# Tuning a minibinder for PTS sugar transporter subunit IIB

The target is a bacterial PTS sugar transporter subunit IIB.

Target sequence: MRKYKIIVACGTAIATSTHVALKVEELLQKRGKEVNIVQCRVQEIPSFLDGASVVISTTIVPFDLDIPVIDGIPFLTGVGIKEVINKIDDVLEKEADNSQKQ

Starting binder sequence: SNLSIKQLKRKFKRLESKLKDLKKNPKKLDPKIVQEIIQSFQEDYRAWLQAGGKDKARLDALVSRVEKAVNRLEAKNQ

Computed backbone of the complex, before any changes:
Amino acid sequence: MRKYKIIVACGTAIATSTHVALKVEELLQKRGKEVNIVQCRVQEIPSFLDGASVVISTTIVPFDLDIPVIDGIPFLTGVGIKEVINKIDDVLEKEADNSQKQ
Amino acid sequence: SNLSIKQLKRKFKRLESKLKDLKKNPKKLDPKIVQEIIQSFQEDYRAWLQAGGKDKARLDALVSRVEKAVNRLEAKNQ
């Protein structure tokens, strides 16, 4: 069983990203995905990129990354969560498919 | 959008004011969560200003994100 590394980032306080991190972990586990959540500030993202599949950020990430960056605000508003989780799930599925082709 | 940078800045401030009103009269919302949303958007606006305040496309994208959040929160608070 593959365990996915997911970065949950905010620009100010770790407490903000904890709400997002807990919801992401819960909903992906319900979809049969085991995840390791790393919480950090946006400026710290480069330090945690190794092995990461996706970044979920509540603030803008002002630099380019080789992995997708997904807006985390829907986890805070409580609206549009299904669409965002589907997008995250699609990213993880595409990564798993590419690994099998190797 | 077709809005100027000046118009986008005014729109951001109107949307920010709506978020503050939602926090003040939260009804069905958690005011701590609303405050976290406000802080996230304020930080993005400050970062845009610190980068020079001239990137219209970045500001337009930010204003669009804030507007979507306001609309979602207002609908939830009905």

All structures and outcomes here are computed rather than measured, so real binding may differ.

## 1. I37H

Each candidate faces the reference, the best design so far, initially the starting binder. I37, in binder helix 2, rests against target L76 and T77. True or false: I37H strengthens predicted binding?

False; it is predicted to be far weaker. The binder has no reliable placement, probably because a polar ring suits this largely nonpolar patch poorly.

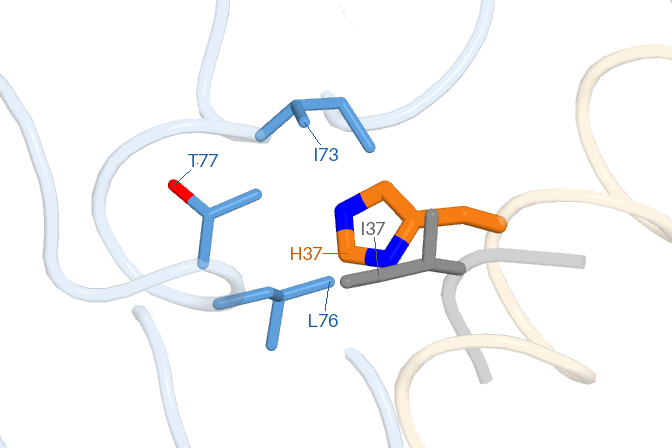
I37H overlaid on the reference pose, with the old side chain gray, the new one orange, and target I73, L76 and T77 blue. These views use one predicted model apiece and draw its polar contacts as dashes; the description keeps to bonds found in a majority of the models.

## 2. E43K

Binder E43, in helix 2, touches target G11 and hydrogen-bonds to the backbone of T12. Would E43K loosen the modelled grip?

Yes, severely, and no convincing complex emerges. Backbone amides in a loop can welcome a carboxylate, and positively charged lysine likely cannot fill that role.

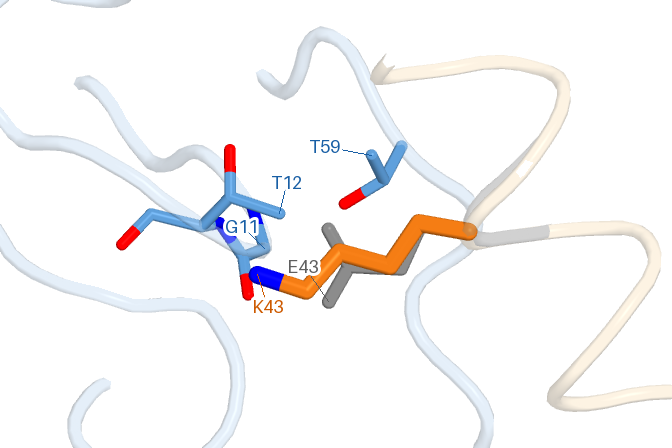
E43K overlaid on the reference pose, beside target G11, T12 and T59.

## 3. R58M

R58, in binder helix 3, only grazes target P62. Can R58M out-bind the reference in the prediction?

No, it falls short. Methionine lies against target I60, but this apparently does not repay the loss of arginine's charge or reach. The contacts alone leave the cause open.

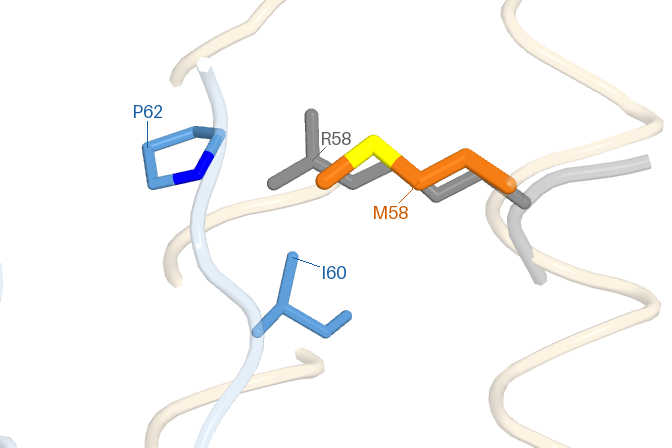
R58M with target I60 and P62.

## 4. I37S

Binder I37 still covers target L76 and T77. True or false: the smaller side chain of I37S improves computed binding?

False; computed binding drops sharply, and the docking becomes uncertain. With both histidine and serine faring badly, the site seems to need a well-fitting hydrophobic side chain.

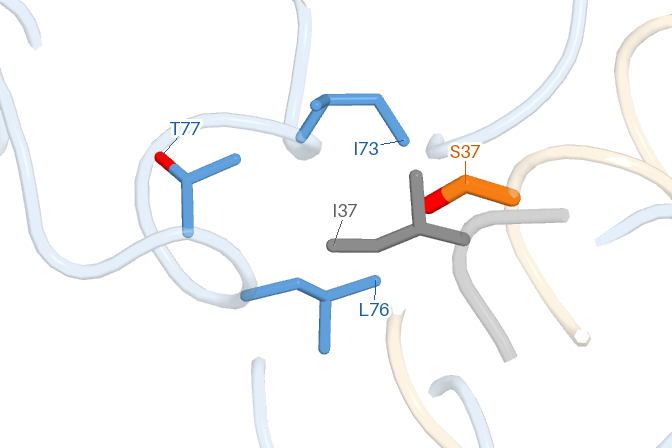
I37S superimposed on the reference pose, near target I73, L76 and T77.

## 5. R65F

From helix 3, binder R65 forms a salt bridge with target D71 and a hydrogen bond to the backbone of T58. Would R65F be expected to lose grip?

Yes, by a wide margin, and no dependable bound arrangement remains. Phenylalanine can make neither polar interaction, which probably explains the loss.

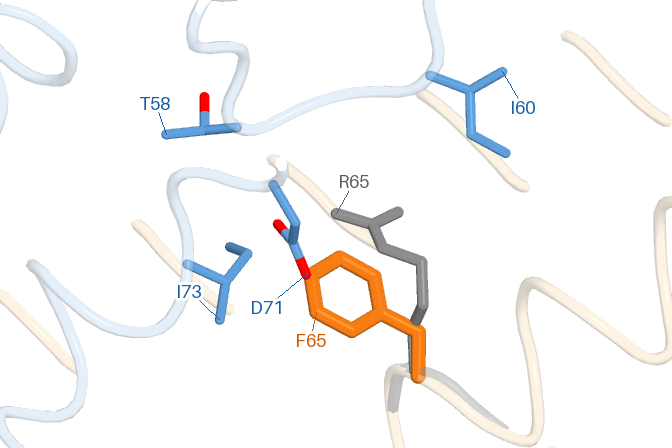
R65F overlaid on the reference pose, among target T58, I60, D71 and I73.

## 6. L62I

L62, in binder helix 3, has no consistent contact with the target. Can L62I beat the reference's predicted binding?

Yes, it can, and it becomes the reference. Isoleucine meets target I60. It is the same size as leucine but branches nearer the backbone, which may put its hydrophobic surface within reach.

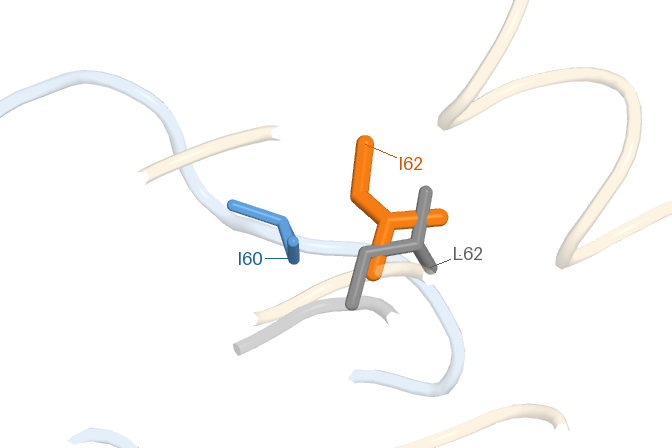
L62I beside target I60.

## 7. R72K

Binder R72, in helix 3, leans on target V79. True or false: R72K strengthens modelled binding?

False; modelled binding is essentially unchanged, so the reference stays. Lysine keeps the V79 contact, while binder R65 gains one with target I60. One long, positive side chain seems to serve about as well as the other.

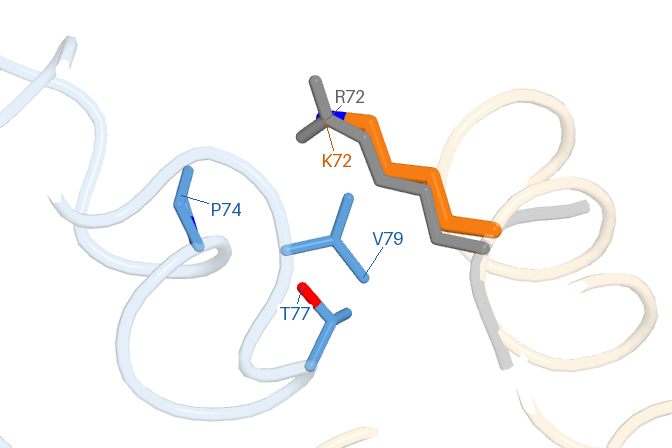
R72K with target P74, T77 and V79.

## 8. R72M

R72M puts an uncharged, flexible chain in place of the same arginine beside target V79. Would the predicted grip loosen?

Yes, it would. Methionine still touches V79, so the contacts do not explain the decline. Simply making this position hydrophobic appears insufficient.

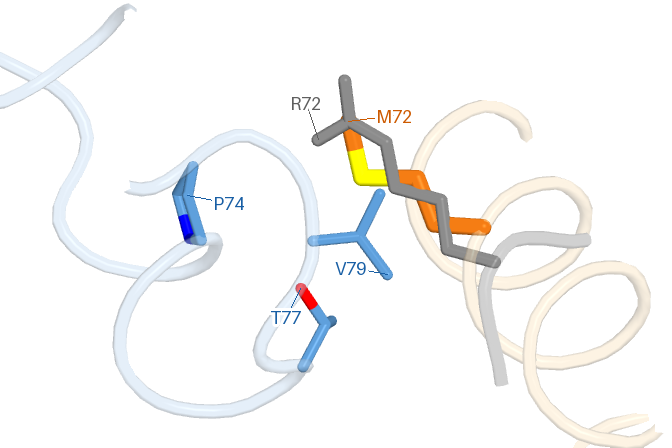
R72M near target P74, T77 and V79.

## 9. R72V

R72V offers target V79 a short, branched neighbor instead of arginine. Is this candidate expected to out-bind the reference?

Yes, and the mutation is carried forward with L62I. The V79 contact persists, as it does with lysine and methionine. The advantage may therefore lie in shape: compact valine has little flexibility to give up on binding.

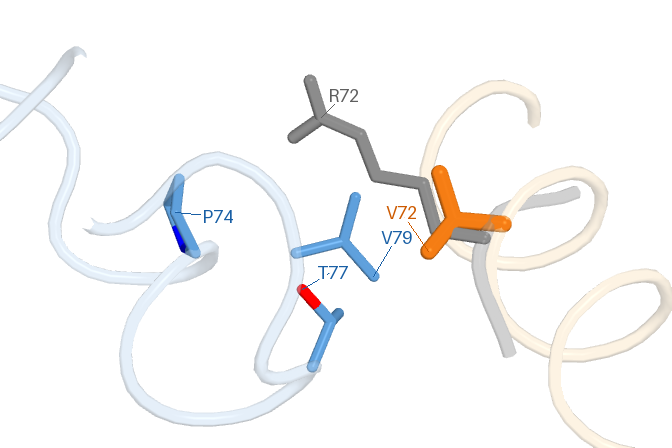
R72V alongside target P74, T77 and V79.

## 10. L73Y

L73, in binder helix 3, sits against target T77. True or false: L73Y raises predicted affinity?

False; predicted affinity falls steeply. Tyrosine keeps the T77 contact and adds a hydrogen bond to the backbone of target L76, but binder I37 loses target T77 and meets target I73. The bulky ring may disturb nearby packing at a cost the new bond cannot cover.

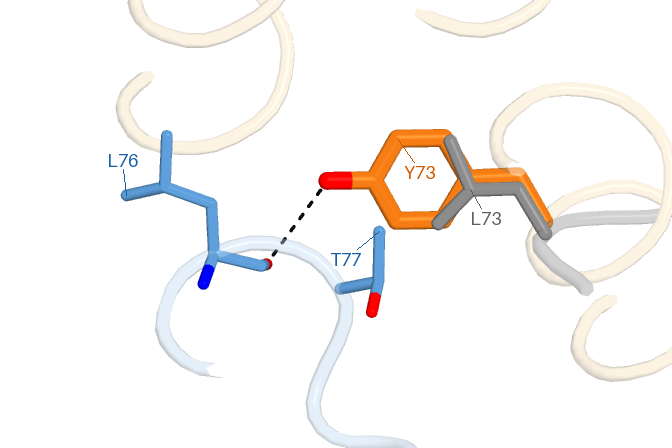
L73Y with target L76 and T77.

## 11. R65L

In the current reference, binder R65 touches target I60 as well as bonding to D71 and the T58 backbone. Would R65L weaken the computed hold?

Yes, greatly, leaving the binder without a trustworthy position. Leucine could suit I60 in principle, but like phenylalanine it offers nothing to the polar partners, the likely source of the loss.

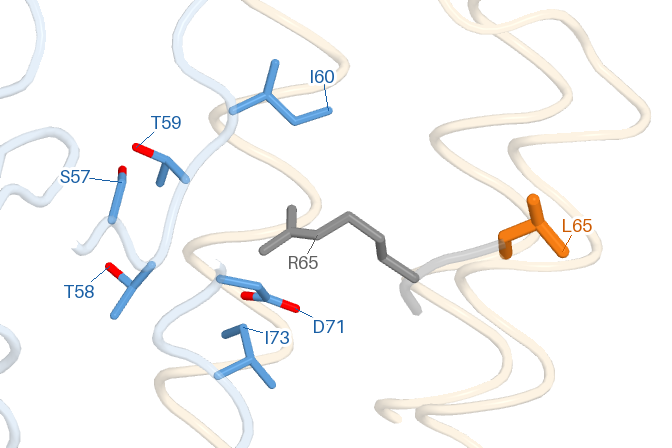
R65L superimposed on the reference pose, near target T58, I60 and D71.

## 12. E36M

E36, in binder helix 2, contacts target T16. Can E36M bind more tightly than the reference in the model?

Yes, it can, and it joins L62I and R72V in the reference. Methionine retains T16 and also reaches target A15 and L76. A flexible, nonpolar chain probably fits this surface better than a carboxylate that prefers water.

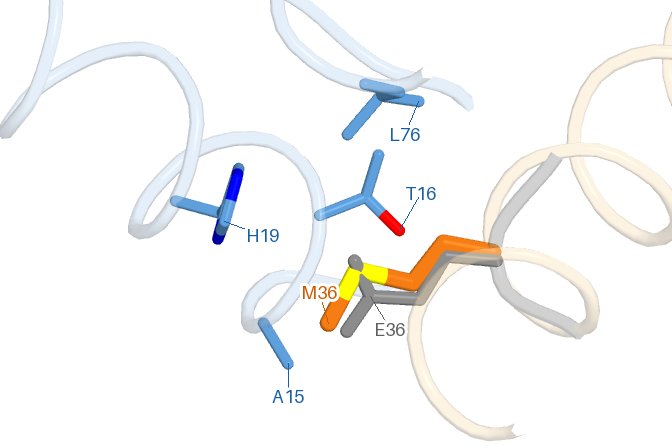
E36M among target A15, T16, H19 and L76.

## 13. S40V

Binder S40, in helix 2, lies against target T58. True or false: S40V improves expected binding?

False; binding is expected to weaken. Valine still meets T58, but binder I33 loses target H19, and binder M36 loses target T16 and L76. The added bulk may wedge this stretch of helix away from the target.

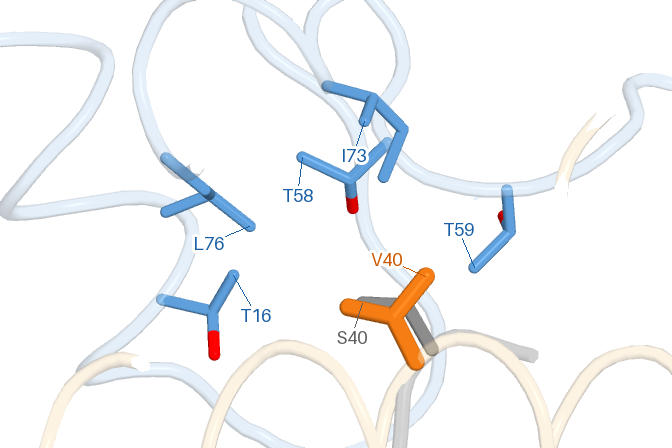
S40V with target T16, T58, T59, I73 and L76.

## 14. I33Y

I33, in binder helix 2, nestles against target H19 and L76. If I33Y were made, would the modelled grip slip?

No, it stays about the same, and the reference keeps isoleucine. Tyrosine touches the same partners, suggesting that there is room for a ring but little reward for one.

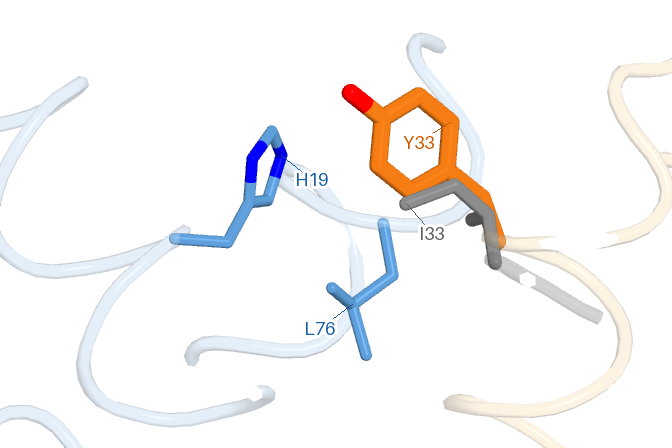
I33Y beside target H19 and L76.

## 15. R65I

R65I places a branched hydrocarbon where binder arginine engages target T58, I60 and D71. Can it surpass the reference's predicted affinity?

No, it falls far short, with no credible docking. Phenylalanine, leucine and isoleucine differ in shape yet fare alike, pointing to a need for arginine's charge and hydrogen bonding.

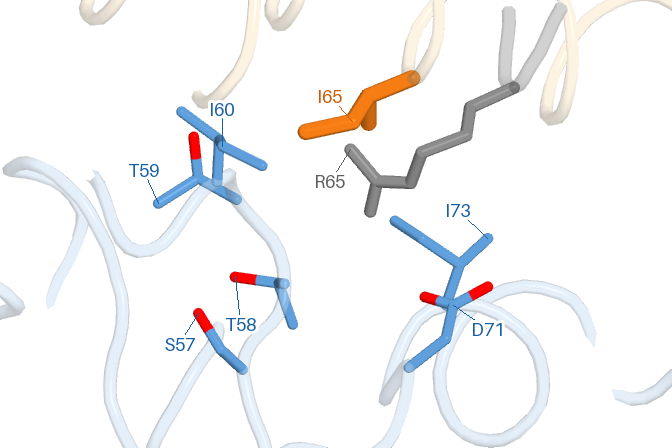
R65I overlaid on the reference pose, near target T58, I60 and D71.

## 16. K76H

K76, in binder helix 3, hydrogen-bonds to the backbone of target T77. True or false: K76H strengthens computed binding?

False; it comes out weaker in the prediction. Histidine makes no lasting target contact, and binder V72 loses the contact it has with T77 in the reference. The shorter side chain probably cannot span the gap that lysine bridges.

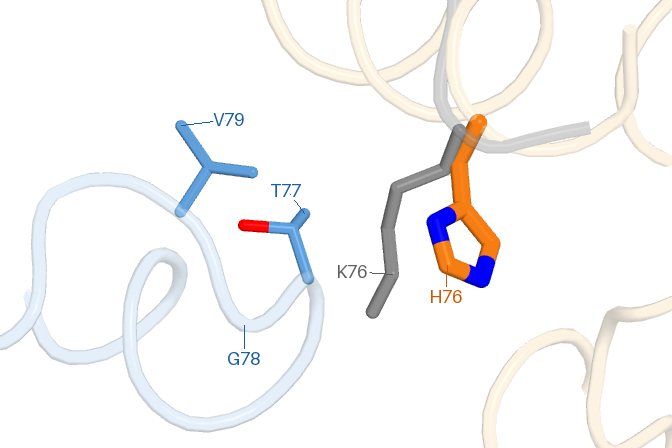
K76H with target T77, G78 and V79.

## 17. E43D

Binder E43 now presses against target G11 and T12, hydrogen-bonding to both backbones and to the T12 side chain. Would E43D be predicted to lose grip?

No, its predicted grip tightens, and it becomes the reference. Aspartate keeps these interactions except the hydrogen bond to G11, so added contacts at this position cannot explain the gain. Unlike lysine, it preserves the negative charge, and its shorter chain may hold that charge against the loop more comfortably.

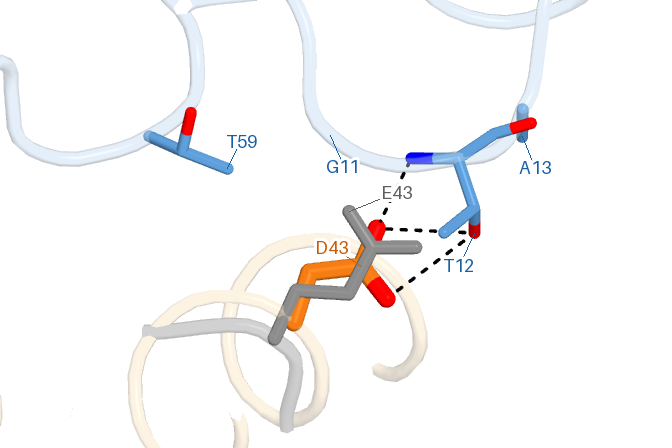
E43D beside target G11, T12, A13 and T59.

## What the target wants from a binder

The best design overall is L62I+R72V+E36M+E43D, predicted to bind far better than the start, with a confidently modelled interface.

Final binder sequence: SNLSIKQLKRKFKRLESKLKDLKKNPKKLDPKIVQMIIQSFQDDYRAWLQAGGKDKARLDAIVSRVEKAVNVLEAKNQ

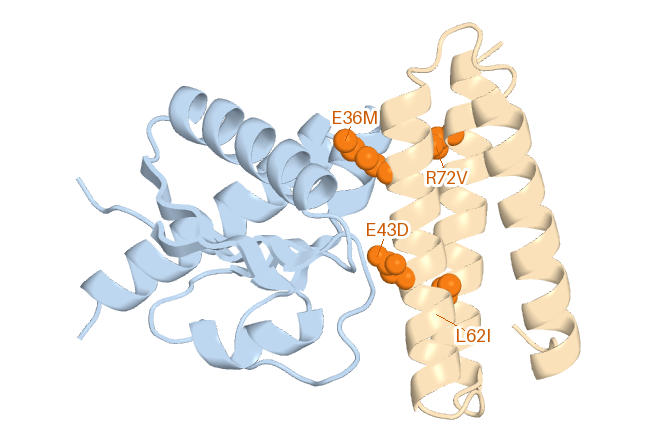
The final complex, with the target pale blue, the binder pale orange and the side chains of L62I+R72V+E36M+E43D as orange spheres.

The predictions favor a pair of polar anchors on the binder: an acid at 43, preferably aspartate, for the target's G11–T12 loop, and arginine at 65 for target D71 and the T58 backbone. They also prefer lysine over histidine at 76, where it reaches the target's T77 backbone. In the final model, binder Q39 hydrogen-bonds to target T12, binder D44 bonds to the target's I60 backbone, and binder F41 rests on target I73, though no candidate tests these.

Around the anchors, the predictions favor closely fitted nonpolar side chains. Binder M36 spans target A15, T16 and L76, while binder I37, V72 and L73 together cover target L76, T77 and V79. Binder position 33 accepts isoleucine or tyrosine. Isoleucine is preferred at 62, although its contact with target I60 is not a steady feature of the final model.

The changes to avoid in the binder, by these predictions, are a reversed charge at 43, a polar residue at 37, hydrophobic replacements for R65, methionine at 58 or 72, and extra bulk at 40 or 73.